# A nanobody against a BrnT family toxin

The target, a BrnT family toxin from Coriobacteriales, or possibly one domain of it: MKEDYEFEWDSEKAKTNSHKHGISFPEAETIWDDPQALEVHLVSDPEDRWAIIGRTAKDCYLTAIFTWRDSRIRIISARKSTKKEIDSYEKYQ

The starting binder, a 113-residue nanobody: QVQLVESGGGLVQPGRSLRLSCAASGYTFNRHTMAWYRQAPGKQRELVASISVDGTTNYADSVKGRFTISRDNGKNTVYLQMNSLKPEDTAVYYCNVRANGYWGQGTQVTVSS

Here is the predicted structure of the unmutated complex.
Amino acid sequence: MKEDYEFEWDSEKAKTNSHKHGISFPEAETIWDDPQALEVHLVSDPEDRWAIIGRTAKDCYLTAIFTWRDSRIRIISARKSTKKEIDSYEKYQ
Amino acid sequence: QVQLVESGGGLVQPGRSLRLSCAASGYTFNRHTMAWYRQAPGKQRELVASISVDGTTNYADSVKGRFTISRDNGKNTVYLQMNSLKPEDTAVYYCNVRANGYWGQGTQVTVSS
């Protein structure tokens, strides 16, 4: 059975991310619908962070950086995936 | 279709152990953080333990030192070893793919004299 996650983010960071990367955080939510998405734990201070690499329906790869806030996903940044990230996504097939 | 099937629950006396299993089919779970949640009657569902792709584990404070999460990617299975069980561990235990929101149907664990 599948449940939809709830998302949150800082509104100023979302605006900055959109200007810098051309990716809106609402668009980035669709990464979590990719059943083949690759989740990577990132060692970071002061909190744990993860990257998720996933495909969109338009054959685009996006990478989002996120953390957990209770049961909610907090999106920190989102951008198009690098070649190295796409290679990792495909190797774990 | 994705299926997660929990097993290993039951009725046990305090201080005993149980080992829960979660078998996945129709899904390649070696790419995701897997988790165990539990829900006691009248309470919200809570995270018990999680295990990342690289093997990094996290535990709720209430179970640290007593419970151990592990995964066997070759068998597409996640385990929860529960030692030194207490009555407050009584709950339905759910297996979950954290990033994609897939859940099992749950297995009942009851710890009672």
């Amino acid at each position: 059975m599948k449940e939809d996650y709830e998302f949150e983010w800082d509104s100023e960071k979302a605006k900055t991310n959109s200007h810098k990367h051309g990716i809106s955080f609402p668009e980035a939510e669709t990464i979590w619908d990719d059943p083949q998405a690759l989740e990577v734990h990132l060692v970071s201070d002061p909190e744990d962070r993860w990257a998720i690499i996933g495909r969109t329906a338009k054959d685009c790869y996006l990478t989002a950086i996120f953390t957990w806030r209770d049961s909610r996903i907090r999106i920190i940044s989102a951008r198009k995936s690098t070649k190295k990230e796409i290679d990792s996504y495909e190797k774990y097939q | 279709q994705v299926q997660l099937v929990e097993s290993g629950g039951g009725l046990v006396q305090p201080g005993r152990s149980l080992r829960l299993s979660c078998a996945a089919s129709g899904y390649t779970f070696n790419r995701h953080t897997m988790a165990w949640y539990r829900q006691a009657p009248g309470k919200q569902r809570e995270l018990v333990a999680s295990i990342s792709v690289d093997g990094t584990t996290n535990y709720a404070d209430s179970v640290k030192g007593r419970f151990t999460i592990s995964r066997d990617n070759g068998k597409n299975t996640v385990y929860l070893q529960m030692n030194s069980l207490k009555p407050e561990d009584t709950a339905v235990y759910y297996c979950n793919v954290r990033a994609n929101g897939y859940w099992g149907q749950g297995t009942q664990v009851t710890v009672s004299s």

Numbering is sequential along each chain and follows no antibody scheme. Every structure and outcome here is a computed prediction, plausible but untested by experiment.

The site spans the target's N-terminus, its loop around Pro35 and several strands. In the binder's CDR1 loop, Arg31 lies against target Gln36, Leu38 and Tyr92, while Thr33 hydrogen-bonds to target Glu39. CDR3 and framework Trp103 follow the target's N-terminus, where binder Arg45 forms a salt bridge with target Glu3.

Each round edits the best binder so far, called the reference. Replacements carry forward only when they outperform it.

## CDR1 and the target's loop and strand

Problem: How does the starting design respond to changing tyrosine 27 to asparagine, in CDR1?

Solution: It performs about the same in silico, so the reference stands. Tyr27 only grazes target Pro35, and Asn27 only grazes target Gln36, so little seems to be at stake.

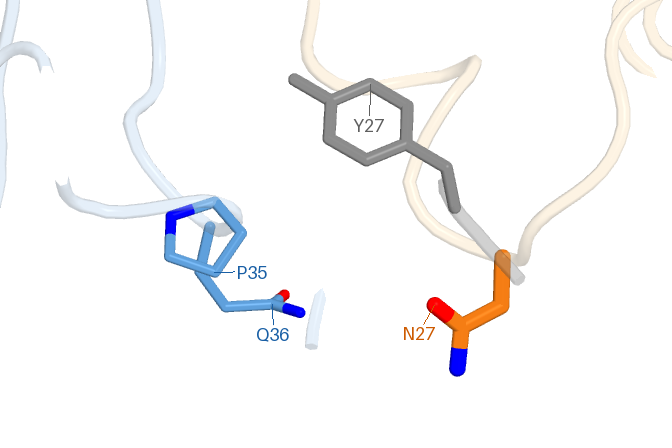
Tyrosine 27 to asparagine, with the old side chain gray, the new one orange, and target Pro35 and Gln36 blue. Each close-up shows one of several predicted models, with close polar atoms joined by dashes; the text follows the consensus of the predictions, so the two can differ.

Problem: What about threonine 28 to lysine with threonine 33 to histidine, both in CDR1?

Solution: The pair underperforms in silico and yields no reliable model of the complex. Thr28 has no lasting contact, but Thr33 bonds to target Glu39 through both backbone and side chain. Losing that small hydroxyl is a plausible cause, though neither replacement is tested alone.

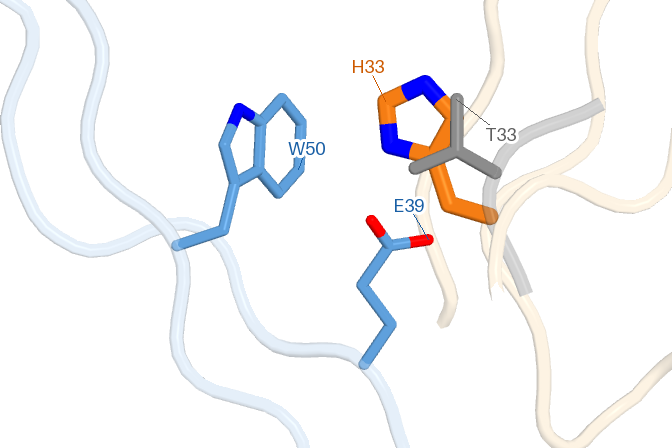
Threonine 33 to histidine, near target Glu39 and Trp50.

## CDR2 and the CDR3 arginine

Problem: What follows from serine 52 to leucine in CDR2, together with arginine 98 to tyrosine in CDR3?

Solution: This design underperforms the reference. Ser52 brushes target His41 and Trp50, while Arg98 rests on target Trp68 and bonds through its backbone to target Tyr5. The variant cannot be placed with confidence, so its contacts are unknown.

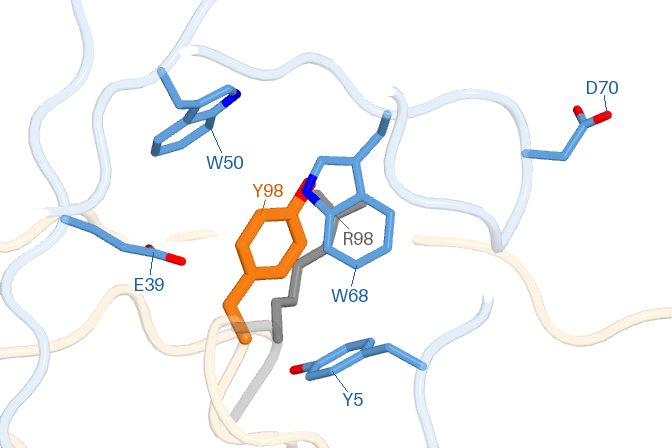
Arginine 98 to tyrosine, near target Tyr5, Trp50 and Trp68.

Problem: Suppose we combine aspartate 54 to asparagine, in CDR2, with arginine 98 to isoleucine?

Solution: Again the variant underperforms, and its placement is uncertain. Asp54 has no steady partner, so suspicion falls on position 98, where a short, branched isoleucine may not reach across target Trp68.

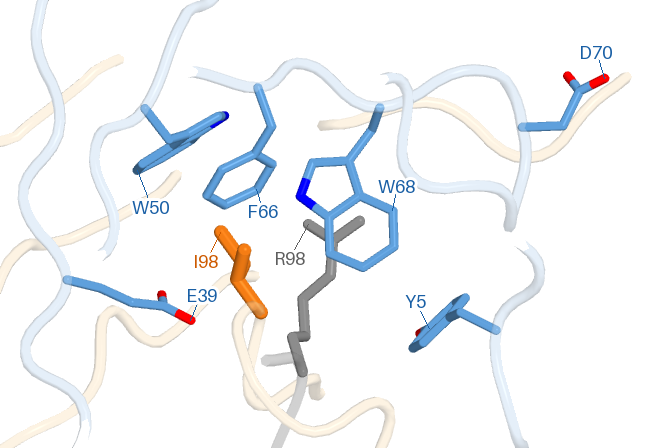
Arginine 98 to isoleucine, near target Tyr5, Phe66 and Trp68.

Problem: What does arginine 98 to tyrosine do alone?

Solution: It underperforms in silico, so this replacement suffices to do harm. No dependable complex emerges. Arginine's flexible chain and flat, charged tip often suit tryptophan rings, and a rigid tyrosine may not reproduce that fit on target Trp68.

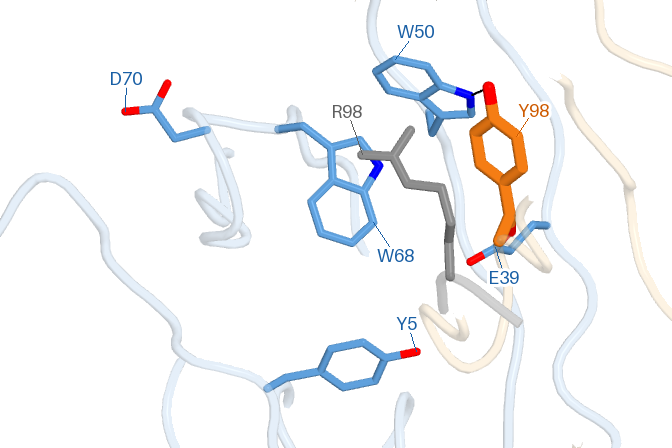
Arginine 98 to tyrosine, near target Glu39, Trp68 and Asp70.

## CDR1 and CDR2 around target Glu39

Problem: How does histidine 32 to asparagine fare in CDR1?

Solution: It roughly matches the reference and is not kept. His32's hydrogen bonds to the backbone of target Pro35 and Ala37 give way to faint contact with Ala37 and Glu39. Binder Ala99 now settles against target Glu39, which may compensate.

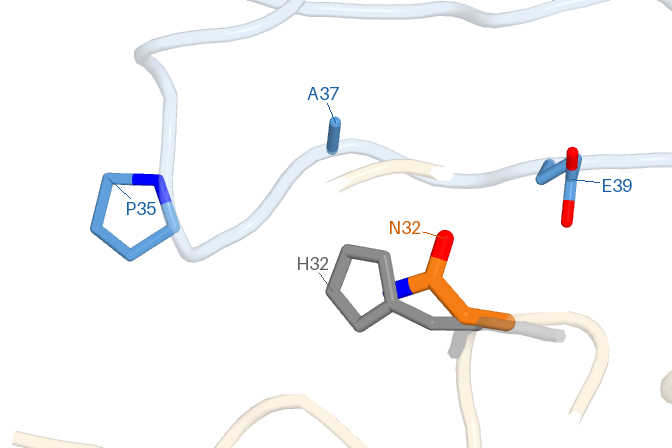
Histidine 32 to asparagine, near target Pro35, Ala37 and Glu39.

Problem: And valine 53 to isoleucine, in CDR2?

Solution: It outperforms by a wide margin in silico and becomes the reference. Valine scarcely reaches target Glu39 and Tyr92, whereas isoleucine, one carbon larger, presses against the Tyr92 ring.

That nonpolar contact may seat the whole loop. Binder Ser52 and Asn58 gain hydrogen bonds to target Trp50 and Asp48, respectively, and binder Thr56 meets target His41. Binder Asn100 loses its bond to the backbone of target Asp34.

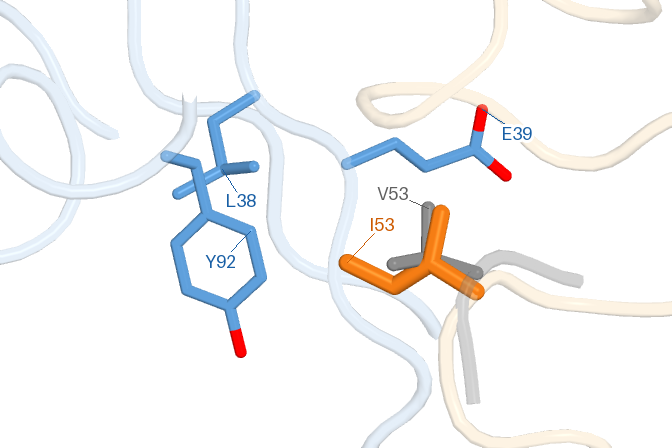
Valine 53 to isoleucine, near target Leu38, Glu39 and Tyr92.

## The surfaces around target Pro35 and His41

Problem: With Ile53 in place, what comes of asparagine 100 to leucine, in CDR3?

Solution: It underperforms heavily. In the reference, Asn100 bonds to target Lys2 through its backbone, which leucine could also do. With no trustworthy structure for the variant, the contacts leave this result unexplained.

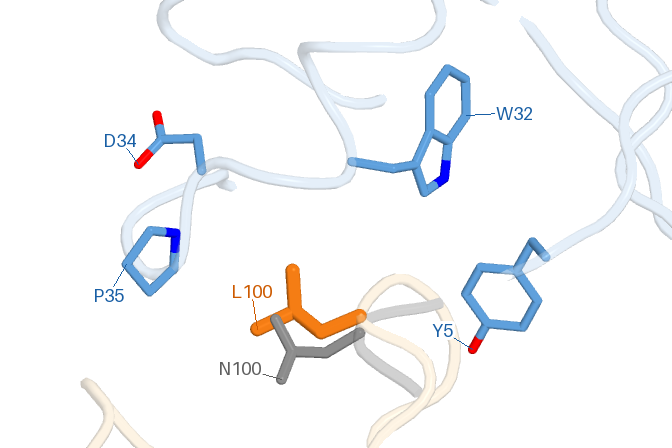
Asparagine 100 to leucine, near target Trp32, Asp34 and Pro35.

Problem: How about aspartate 54 to tyrosine, in CDR2?

Solution: This too underperforms by a large margin, with no convincing placement on the target. Asp54 only skims target His41. A bulky ring might crowd the loop, or the lost charge might matter.

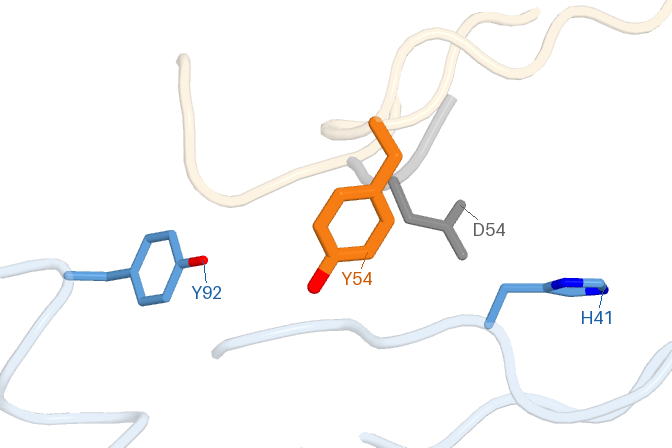
Aspartate 54 to tyrosine, near target His41 and Tyr92.

Problem: What happens when tyrosine 27 to asparagine and asparagine 100 to leucine are made together?

Solution: The pair outperforms in silico, and both join Ile53 in the reference. Tyr27, by now resting on target Pro35, gives way to an asparagine that grazes target Gln36. Leu100 keeps the backbone bond to target Lys2 and adds nonpolar contact with target Trp32 and Pro35. Among other shifts, binder Asn96 gains a bond to target Tyr5 as binder Gly101 loses one.

Leucine alone did much harm, and Asn27 was neutral in the starting design, so the replacements appear to depend on context. Perhaps removing the tyrosine frees room around Pro35 for the leucine.

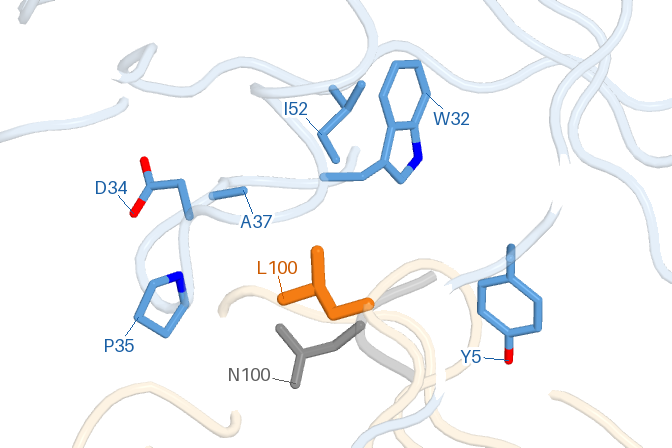
Asparagine 100 to leucine, near target Trp32, Pro35 and Ile52.

## The target stretch from Pro35 to Glu39

Problem: Where does histidine 32 to tryptophan lead when paired with alanine 99 to threonine, in CDR3?

Solution: The design greatly underperforms the reference. Trp32 gives up histidine's bonds to the target backbone and hardly meets Pro35. Position 99 trades contact with target Phe66 for packing and a hydrogen bond at target Glu39, while binder Arg31 loses its backbone pairing with that glutamate. The added bulk may displace CDR1, but either replacement could be responsible.

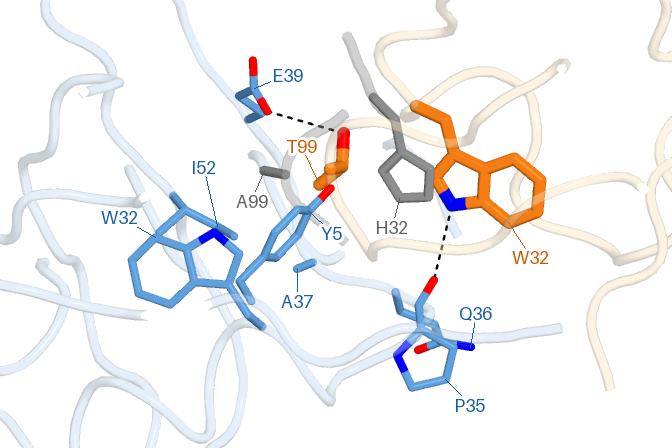
Alanine 99 to threonine and histidine 32 to tryptophan, near target Pro35, Ala37 and Glu39.

Problem: What is the effect of arginine 31 to threonine, in CDR1?

Solution: In silico it underperforms severely. Threonine keeps the contacts with target Leu38, Glu39 and Tyr92 and adds a bond to the backbone of target Ala37. Gone are arginine's bonds to the backbone of target Gln36, Tyr89 and Tyr92. Threonine is probably too short to bridge the target's loop and helix.

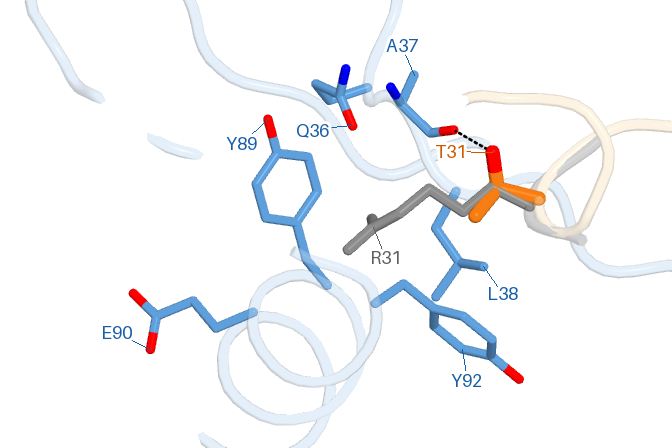
Arginine 31 to threonine, near target Gln36, Leu38, Tyr89 and Tyr92.

## The target's strands and their neighboring loop

Problem: How does threonine 56 to isoleucine play out in CDR2?

Solution: It underperforms. Both side chains lie against target His41, but binder Ser52 loses its bond to target Trp50, and binder Asn30 leaves target Gln93. A larger, wholly nonpolar side chain may nudge the loop out of position.

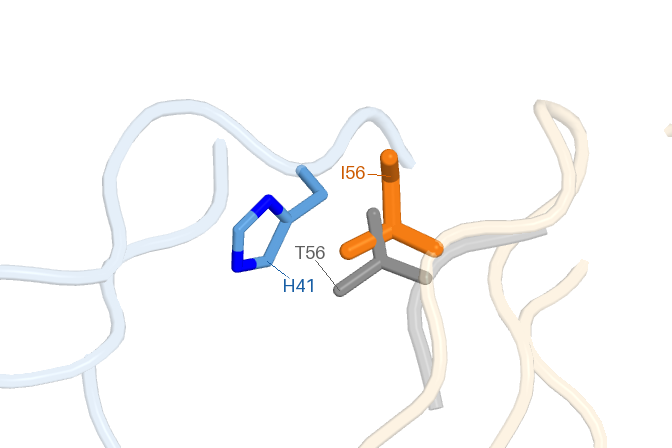
Threonine 56 to isoleucine, beside target His41.

Problem: What of threonine 56 to phenylalanine with arginine 98 to tryptophan?

Solution: Together they underperform by a wide margin. Phe56 still meets target His41, and Trp98 keeps arginine's contacts while adding target Trp50. Some hydrogen bonds appear elsewhere, but those from binder Ser52 to target Trp50 and binder Asn96 to target Tyr5 vanish. Extra contact need not mean stronger predicted binding, and the blame cannot be divided here.

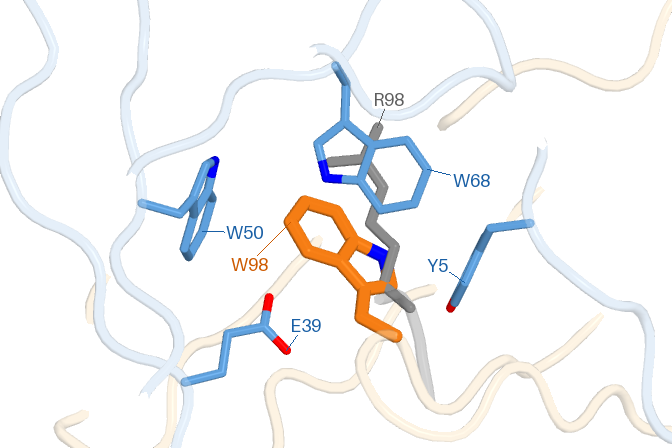
Arginine 98 to tryptophan, near target Tyr5, Trp50 and Trp68.

Problem: Back in CDR1, what does histidine 32 to serine bring?

Solution: It outperforms in silico and becomes the reference. Serine drops the bonds to the backbone of target Pro35 and Ala37 and only brushes target Glu39. Binder Thr28, Asn30 and Leu100 also lose some packing, so the contacts do not explain the gain. Relief of crowding would fit both the earlier neutral asparagine and the poor showing of the pair containing tryptophan.

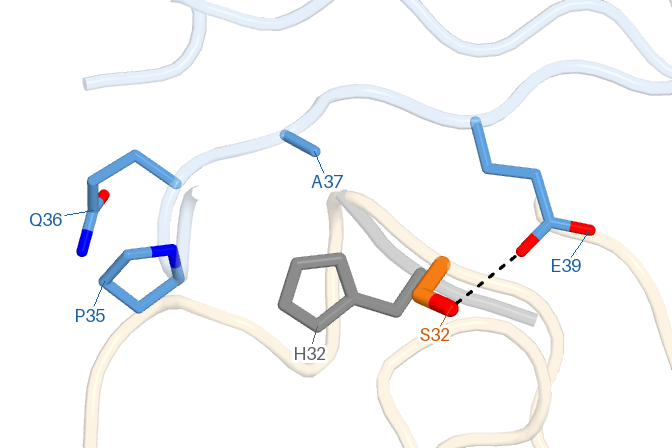
Histidine 32 to serine, near target Pro35, Ala37 and Glu39.

Problem: How do serine 52 to glutamine and threonine 56 to tyrosine fare together in CDR2?

Solution: They underperform sharply. Gln52 exchanges serine's bond to target Trp50 for bonding and packing at target His41. Tyr56 stays on His41 and bonds to target Ser44, while binder Asn27 loses a bond to target Gln36. The new contacts apparently fail to repay the losses, though neither replacement is isolated.

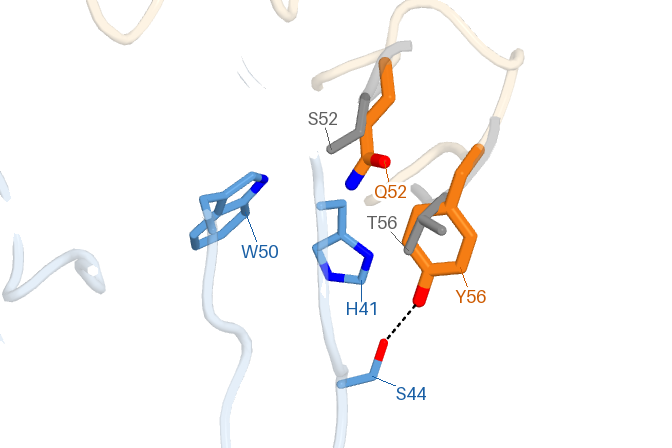
Serine 52 to glutamine and threonine 56 to tyrosine, near target His41, Ser44 and Trp50.

## The whole interface

The best design overall: QVQLVESGGGLVQPGRSLRLSCAASGNTFNRSTMAWYRQAPGKQRELVASISIDGTTNYADSVKGRFTISRDNGKNTVYLQMNSLKPEDTAVYYCNVRALGYWGQGTQVTVSS

It carries Asn27, Ser32, Ile53 and Leu100, far outperforms the start in silico, and has a confidently predicted interface.

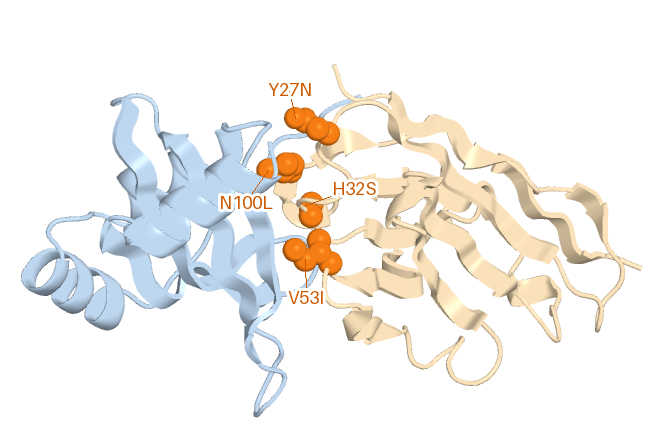
The final complex, with the target pale blue, the binder pale orange, and side chains that differ from the start as orange spheres.

What does this target want from a binder? The predictions favor long arginines at binder positions 31 and 98, one bridging the target's loop and helix, the other lying on target Trp68. They favor small hydroxyl side chains facing the strands: Thr33 at target Glu39, Ser52 at target Trp50 and Thr56 at target His41. Binder Arg45 and residues 101 to 103 hold the target's N-terminus, though they are never varied.

Isoleucine is preferred to valine at 53, a small serine suits 32, and leucine at 100 is favored only alongside Asn27. The predictions argue against shortening Arg31, replacing Arg98, or adding bulk at 54 or 56. Larger side chains at 32, 33, 52 and 99 also look risky, although that evidence comes only from paired replacements.